Student: What kind of surface does this 72-residue minibinder cover on its target, the head-tail adaptor protein from Bacillaceae?

Target sequence: MMYLRQGKSSVEIGELRTKIDICVEGTEIDRKNGIQKTVYNSILTTRAKVIGESGKAFLGADRELHQVRKRVFLRKRRNLQLTEKHFIRLEDGYVYKIYSLNEYDVMFNELLLQRIEQ

Starting binder: SVSAEEFREAYNGLARRAREALARGSRSGAREFRREFNRLSGELLAADYDDDQFDRILDEFLDLLDAFERAQ

Here is the predicted structure of the unmutated complex.
């Protein structure tokens, strides 16, 4: 059985409503106690289409948590190749790890993001 | 550099969104919006063809669309 994409699955520039930061991991030292901490420094602010794919959240004695996940579309860039070394900061202020990066079409990459704990 | 295909796909996507906003709105500010849309289209076509400049102009475009849609 062949599945054809529905004719309206493509992403368009006009749908990129959300500003995001593409970040790289760094280290800073807390001036008061000398302890290193991980920071995420923005190297590019750009527009993206962000779709929430929230997993189940479970709160209780078991302390099981599903990570918050997002599906993000952004324009391909010749001067920046995204890799697993990059992180995404969204408007909620949280940083997300890229766990899947796929070419979506001629103009866009699709990222599957998982929120990291900070 | 920005190819003619990249410009055309970007323009078509922005134009579709603009037409939808104009069709939905009360026409308040539509003349100024069309003027700014046309100006930014020319800037996008004339970009120096690096990714950062193209992105900056697209961001201005999207800001214009966001503002016009909010005003409706």
């Amino acid at each position: 059985m062949m599945y054809l994409r529905q004719g309206k699955s493509s992403v368009e520039i006009g749908e990129l409503r959300t500003k995001i930061d593409i970040c790289v991991e760094g280290t800073e030292i807390d001036r008061k106690n000398g302890i290193q901490k991980t920071v995420y420094n923005s190297i590019l602010t750009t527009r993206a289409k962000v779709i929430g794919e929230s997993g189940k959240a479970f709160l209780g004695a078991d302390r099981e948590l599903h990570q918050v996940r997002k599906r993000v579309f952004l324009r391909k860039r010749r001067n920046l190749q995204l890799t697993e070394k990059h992180f995404i900061r969204l408007e909620d202020g949280y940083v997300y790890k890229i766990y899947s990066l796929n070419e979506y079409d001629v103009m866009f990459n699709e990222l599957l993001l998982q929120r990291i704990e900070q | 550099s920005v190819s003619a295909e990249e410009f055309r796909e970007a323009y078509n996507g922005l134009a579709r969104r603009a037409r939808e906003a104009l069709a939905r709105g009360s026409r308040s500010g539509a003349r100024e919006f069309r003027r700014e849309f046309n100006r930014l289209s020319g800037e996008l076509l004339a970009a120096d063809y690096d990714d950062d400049q193209f992105d900056r102009i697209l961001d201005e475009f999207l800001d214009l669309l966001d503002a016009f849609e909010r005003a409706q």

Tutor: A largely basic one. Target R17, K19, R47, R75, R77 and R78 lie around a small nonpolar patch of I13, G14 and L16. The binder covers it with helices 1 and 3, the latter supplying a row of acidic side chains. All structures and outcomes here are computed, so better and worse refer to predicted interface scores and never to measured affinities.

Student: How does the candidate D51T/D55W fare?

Tutor: Binder D51 forms salt bridges with target R75 and R78, and D55 with R75 and R77. Predicted affinity decreases sharply, and no reliable binding pose emerges. Removing two charges that face an arginine cluster is a plausible cause, though the tryptophan's bulk could also matter.

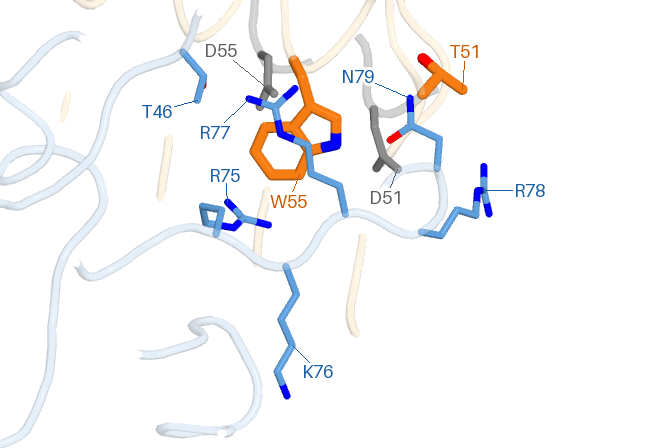
D51T/D55W near target R75, R77, R78 and N79, with old side chains gray, new ones orange and target residues blue. Only one of the repeated predictions is pictured each time, with dashes for its possible hydrogen bonds; the description keeps to bonds found in a majority of the models.

Student: What about L14F, in helix 1?

Tutor: Binder L14 rests against target I13. The candidate is inferior by the score. The phenylalanine reaches both I13 and G14, but binder R17 and D51 lose some packing, so the larger ring may disturb the fit elsewhere.

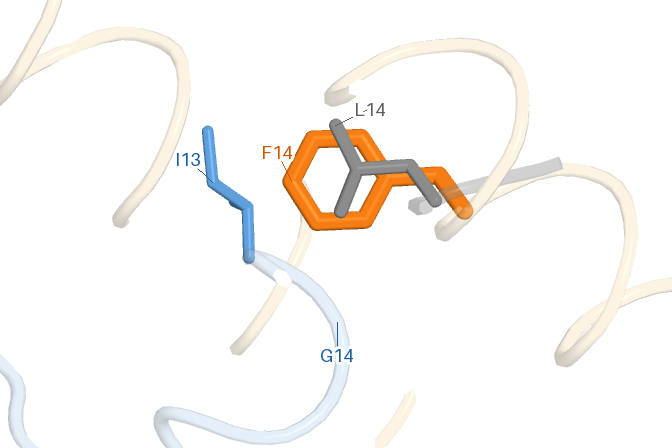
L14F beside target I13 and G14.

Student: And E60R, in helix 3?

Tutor: Binder E60 has no lasting contact with the target. Predicted affinity increases, and E60R is carried into the working design, the best so far. The arginine finds no steady partner either, so the contacts don't explain the gain.

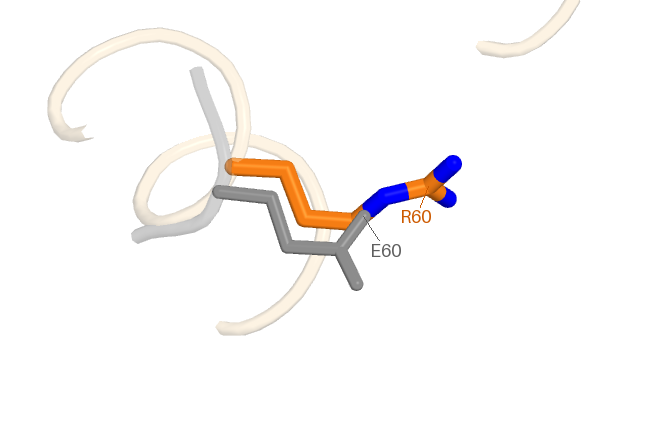
E60R, with no target residue near enough to draw.

Student: What does F54W do on that background?

Tutor: Binder F54, in helix 3, lies against target R75. The modelled interface deteriorates greatly. Tryptophan only grazes R75, and binder E6 loses its salt bridge to target R78. The larger ring probably can't settle where phenylalanine does.

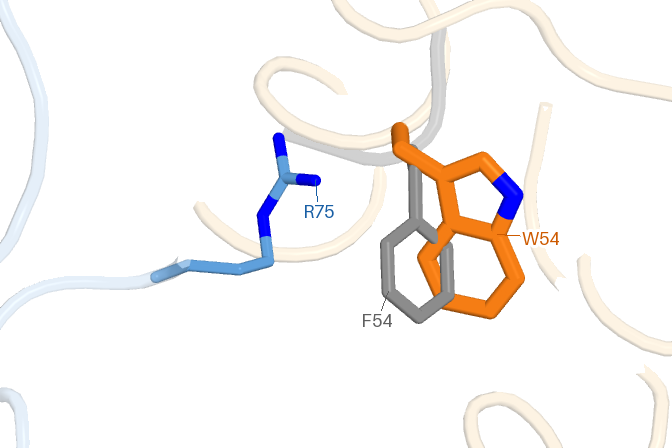
F54W next to target R75.

Student: Suppose it comes as A21S/F54W?

Tutor: Binder A21, in helix 1, has no steady target partner, while F54 has its contact with R75. This is expected to be a much weaker binder. Neither new residue holds on to the target, and R75 trades binder D51 for L58 and D59. F54W is harmful alone, so the serine needn't be responsible.

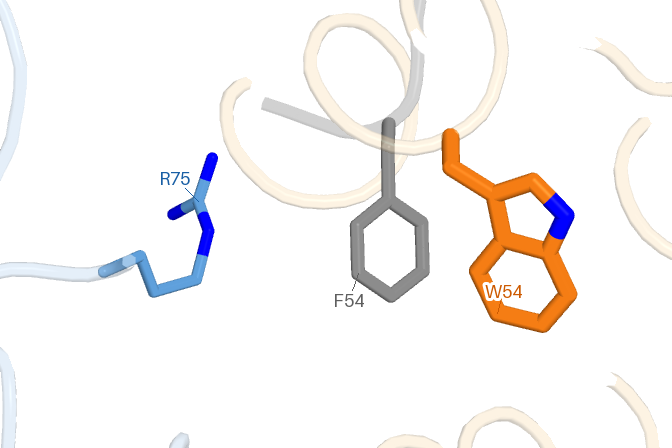
The F54W mutation of this pair, with target R75.

Student: What happens with L14I/D63W?

Tutor: Binder L14 touches target I13, and D63 in helix 3 pairs with target R47. The combination is predicted to destabilize the complex. Isoleucine still meets I13, whereas tryptophan hardly reaches R47. The lost salt bridge is a likely cost, but the two effects can't be separated.

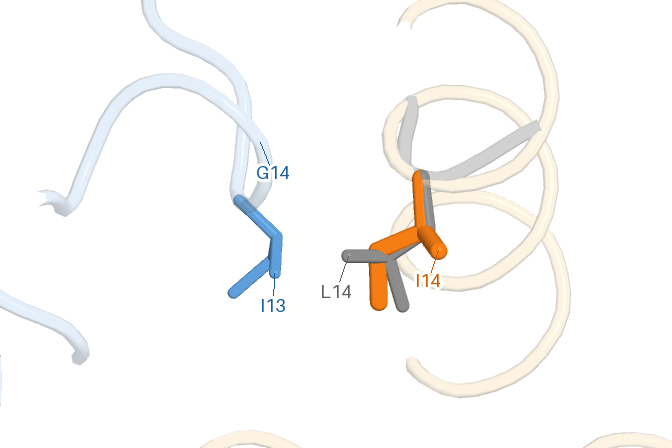
L14I alongside target I13 and G14.

Student: And F54W/D59E?

Tutor: In helix 3, binder F54 leans on target R75 and D59 bridges to target R47. Predicted affinity decreases steeply. The longer glutamate pairs with both K19 and R47, yet tryptophan again only brushes R75, and binder D55 loses a hydrogen bond to target T46. The added salt bridge apparently can't offset F54W.

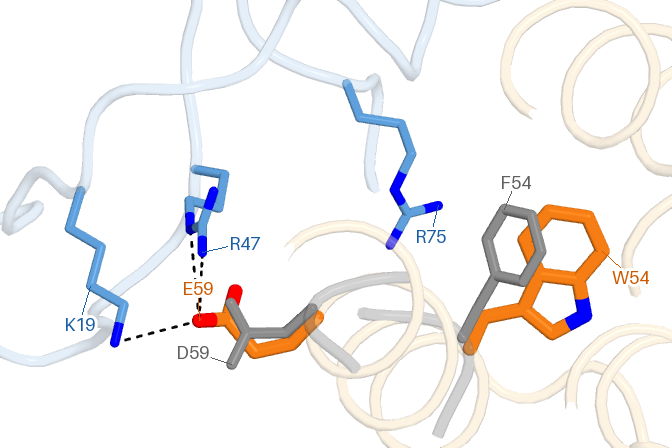
F54W/D59E among target K19, R47 and R75.

Student: How about G13E, in helix 1?

Tutor: Binder G13 makes glancing contact with target E12 and G14. The candidate is far inferior by the score, and its placement on the target is uncertain. Glycine lets a helix approach closely, so glutamate may be too large here, as well as repelled by E12.

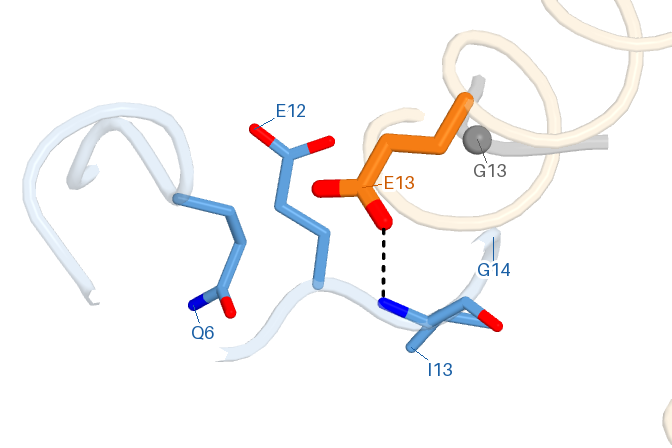
G13E with target Q6, E12, I13 and G14.

Student: What comes of A10W/D66Q?

Tutor: Binder A10 in helix 1 sits against target I13, and D66 in helix 3 forms a salt bridge with target R47. The pair is predicted to destabilize the complex severely, leaving no dependable pose. Crowding near I13 and loss of the charge pair could each contribute.

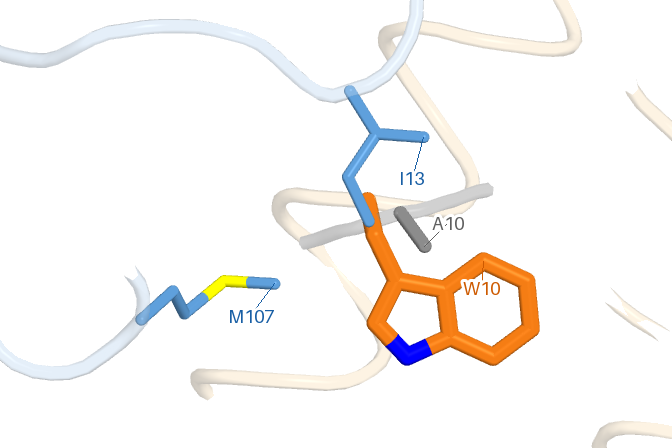
A10W near target I13 and M107.

Student: And S1Q/D66K?

Tutor: Binder S1, in the terminal loop, skims target R78, while D66 pairs with R47. A weaker binder is expected. The Q1 backbone hydrogen-bonds to R78 and binder E5 gains contact with target V106, but K66 has no steady partner. Replacing an acid with a base near R47 plausibly outweighs those gains, although that mutation isn't isolated.

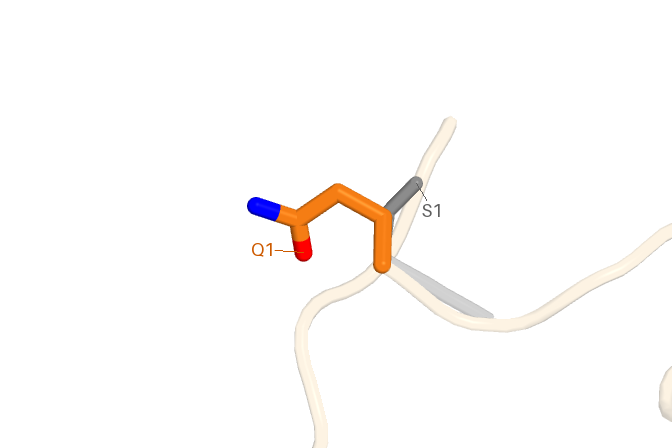
S1Q, with no target residue close enough to show.

Student: What if position 54 gets smaller, with F54L?

Tutor: That replaces the ring lying against target R75. The modelled interface deteriorates markedly. Leucine still touches R75, but binder D51 loses its salt bridge to R78, and D55 its hydrogen bond to T46. With both larger and smaller replacements disfavored, phenylalanine's particular shape may help organize the nearby polar contacts.

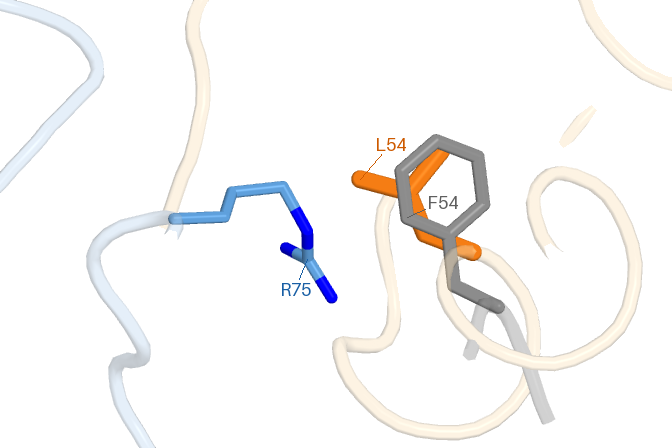
F54L beside target R75.

Student: How does G13A/E69R compare?

Tutor: Binder G13 lightly touches target E12 and G14, and E69, late in helix 3, bridges to target R17. Predicted affinity decreases greatly. A13 has no steady contact, and R69 puts a positive charge beside that arginine. The binder shifts, taking A10 and L14 off target I13. Repulsion, the added methyl group or both may be responsible.

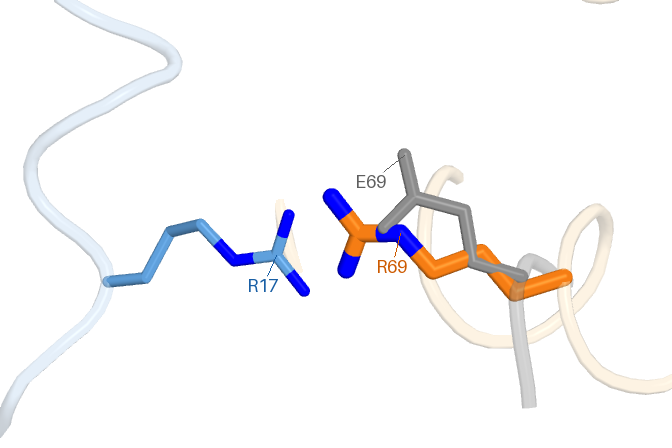
E69R opposite target R17.

Student: What about E9A/D48I?

Tutor: In the working design, E9 in helix 1 only grazes target M107, and D48 in helix 2 has no steady partner. The modelled interface improves, so both mutations join E60R. The new side chains are just as uninvolved, but helix 3 gains contacts: binder D55 with target R77, L58 with R75, and D59 with T46. Meanwhile binder A10 leaves I13 and D51 leaves R75. A subtle reseating may explain the gain, which can't be assigned to either mutation.

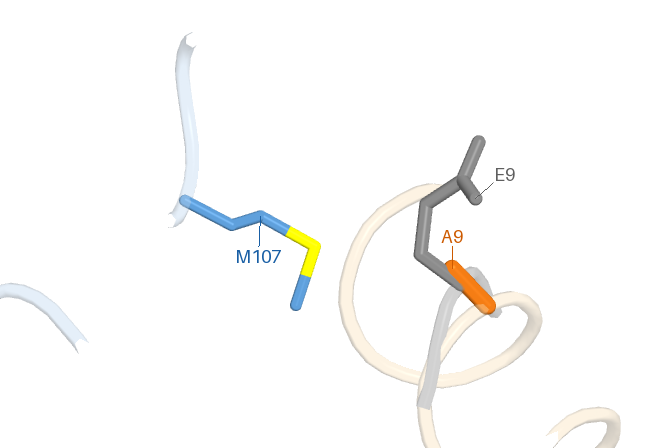
E9A next to target M107.

Student: From that working design, what does L58G do?

Tutor: Binder L58, in the middle of helix 3, nestles against target I13 and R75. The mutation is predicted to destabilize the complex substantially. Glycine reaches neither, and binder E6 loses its bridge to R78, though A10 regains I13. Glycine probably leaves a cavity and may also loosen the helix.

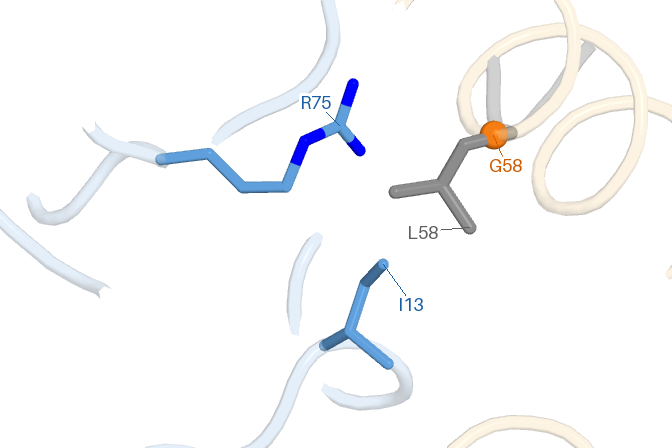
L58G with target I13 and R75.

Student: And E69S by itself?

Tutor: Binder E69 supplies the salt bridge to target R17. This candidate is far inferior by the score. Serine makes no lasting contact, the pose moves, and binder D59 loses its hold on target T46 and the R47 backbone. As the candidate containing E69R also shifts, this acid seems to anchor the end of helix 3.

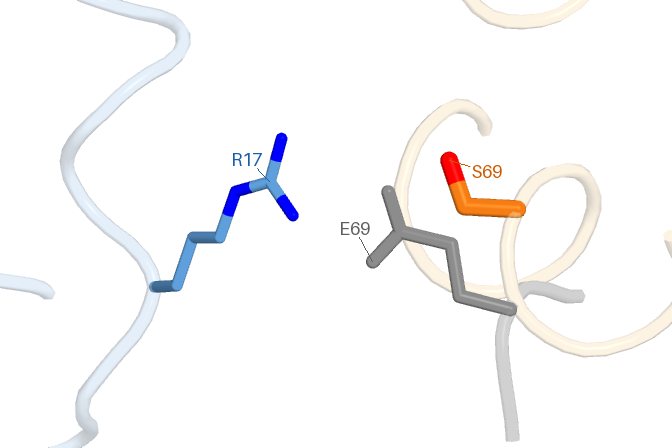
E69S near target R17.

Student: What is the effect of R16N/D52L?

Tutor: Binder R16 in helix 1 pairs with target E12, and D52 in helix 3 hydrogen-bonds to target N79. Predicted affinity is essentially unchanged, and the working design stays as it is. N16 merely brushes target Y3, as L52 does N79. The lost contacts may be worth little, perhaps because water competes for them, or the two effects may cancel.

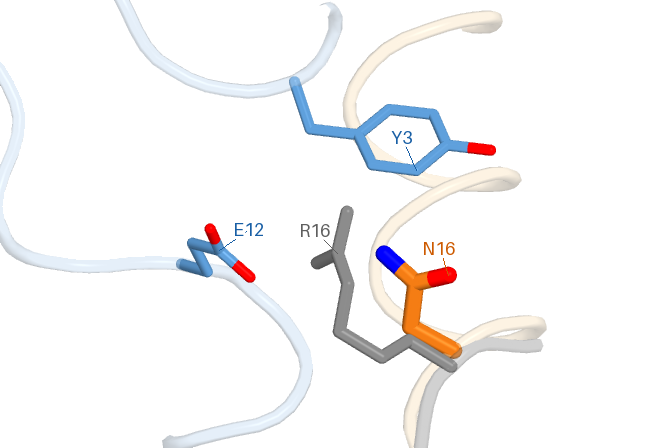
R16N with target Y3 and E12.

Student: How does G13K/L58S turn out?

Tutor: Binder G13 skims target E12 and G14, while L58 contacts I13 and R75. A far weaker binder is expected, with no trustworthy pose to inspect. Lysine may crowd a close approach while serine gives up nonpolar packing, which would fit the single mutations at both positions.

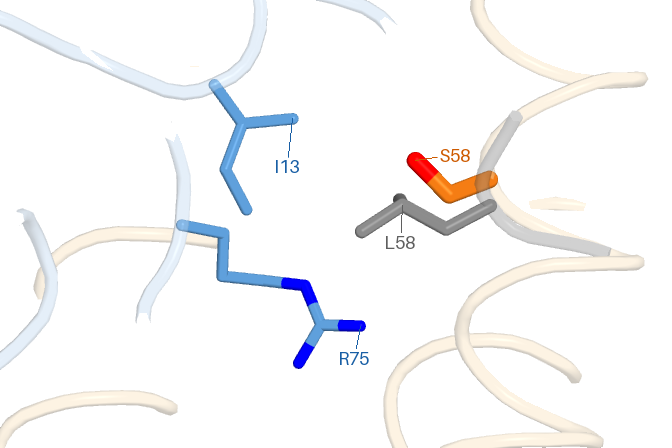
L58S beside target I13 and R75.

Student: And D55Y?

Tutor: Binder D55 forms salt bridges with target R75 and R77. Predicted affinity decreases by a wide margin. Tyrosine lies against both arginines and hydrogen-bonds to the target K76 backbone, but the charge pairs vanish, and binder D59 loses contacts with T46, R47 and R77. Packing apparently can't replace negative charge here.

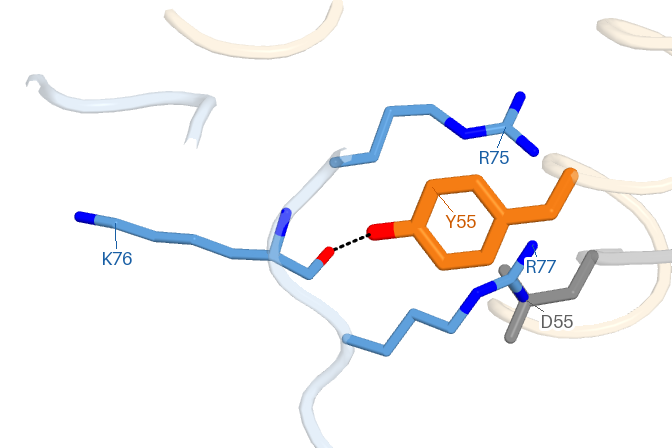
D55Y among target R75, K76 and R77.

Student: Which design is best overall?

Tutor: The one carrying E9A/D48I/E60R. It is far superior to the start by the score, and its interface is predicted with confidence.

Its sequence: SVSAEEFRAAYNGLARRAREALARGSRSGAREFRREFNRLSGELLAAIYDDDQFDRILDRFLDLLDAFERAQ

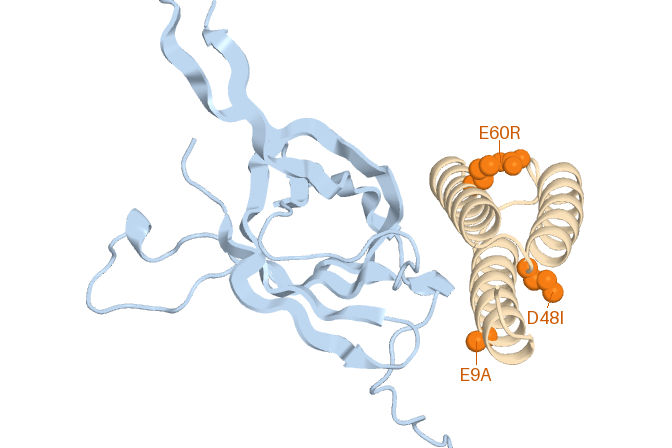
The final complex, with the target pale blue, the binder pale orange and the E9A/D48I/E60R side chains as orange spheres.

Student: So what does this target want from a binder?

Tutor: The predictions favor acids along helix 3, facing the target's arginines. Single mutations make the clearest case for binder D55, against R75 and R77, and E69, against R17. Binder D51 near R78, and D63 and D66 near R47, fit the pattern, but their evidence comes from paired mutations.

They also favor nonpolar side chains of the existing size: binder L14 and L58 against target I13, and phenylalanine at 54, even though its contact with R75 isn't among the final design's main ones. Binder position 13 seems best left as glycine, since every candidate changing it falls far behind.

The predicted gains come from replacing acids that scarcely meet the target, at 60 and jointly at 9 and 48, while R16 and D52 appear replaceable together. The changes to avoid are removing or reversing the acids that face arginines, stripping away L58, and adding bulk where the helices already lie close to the target.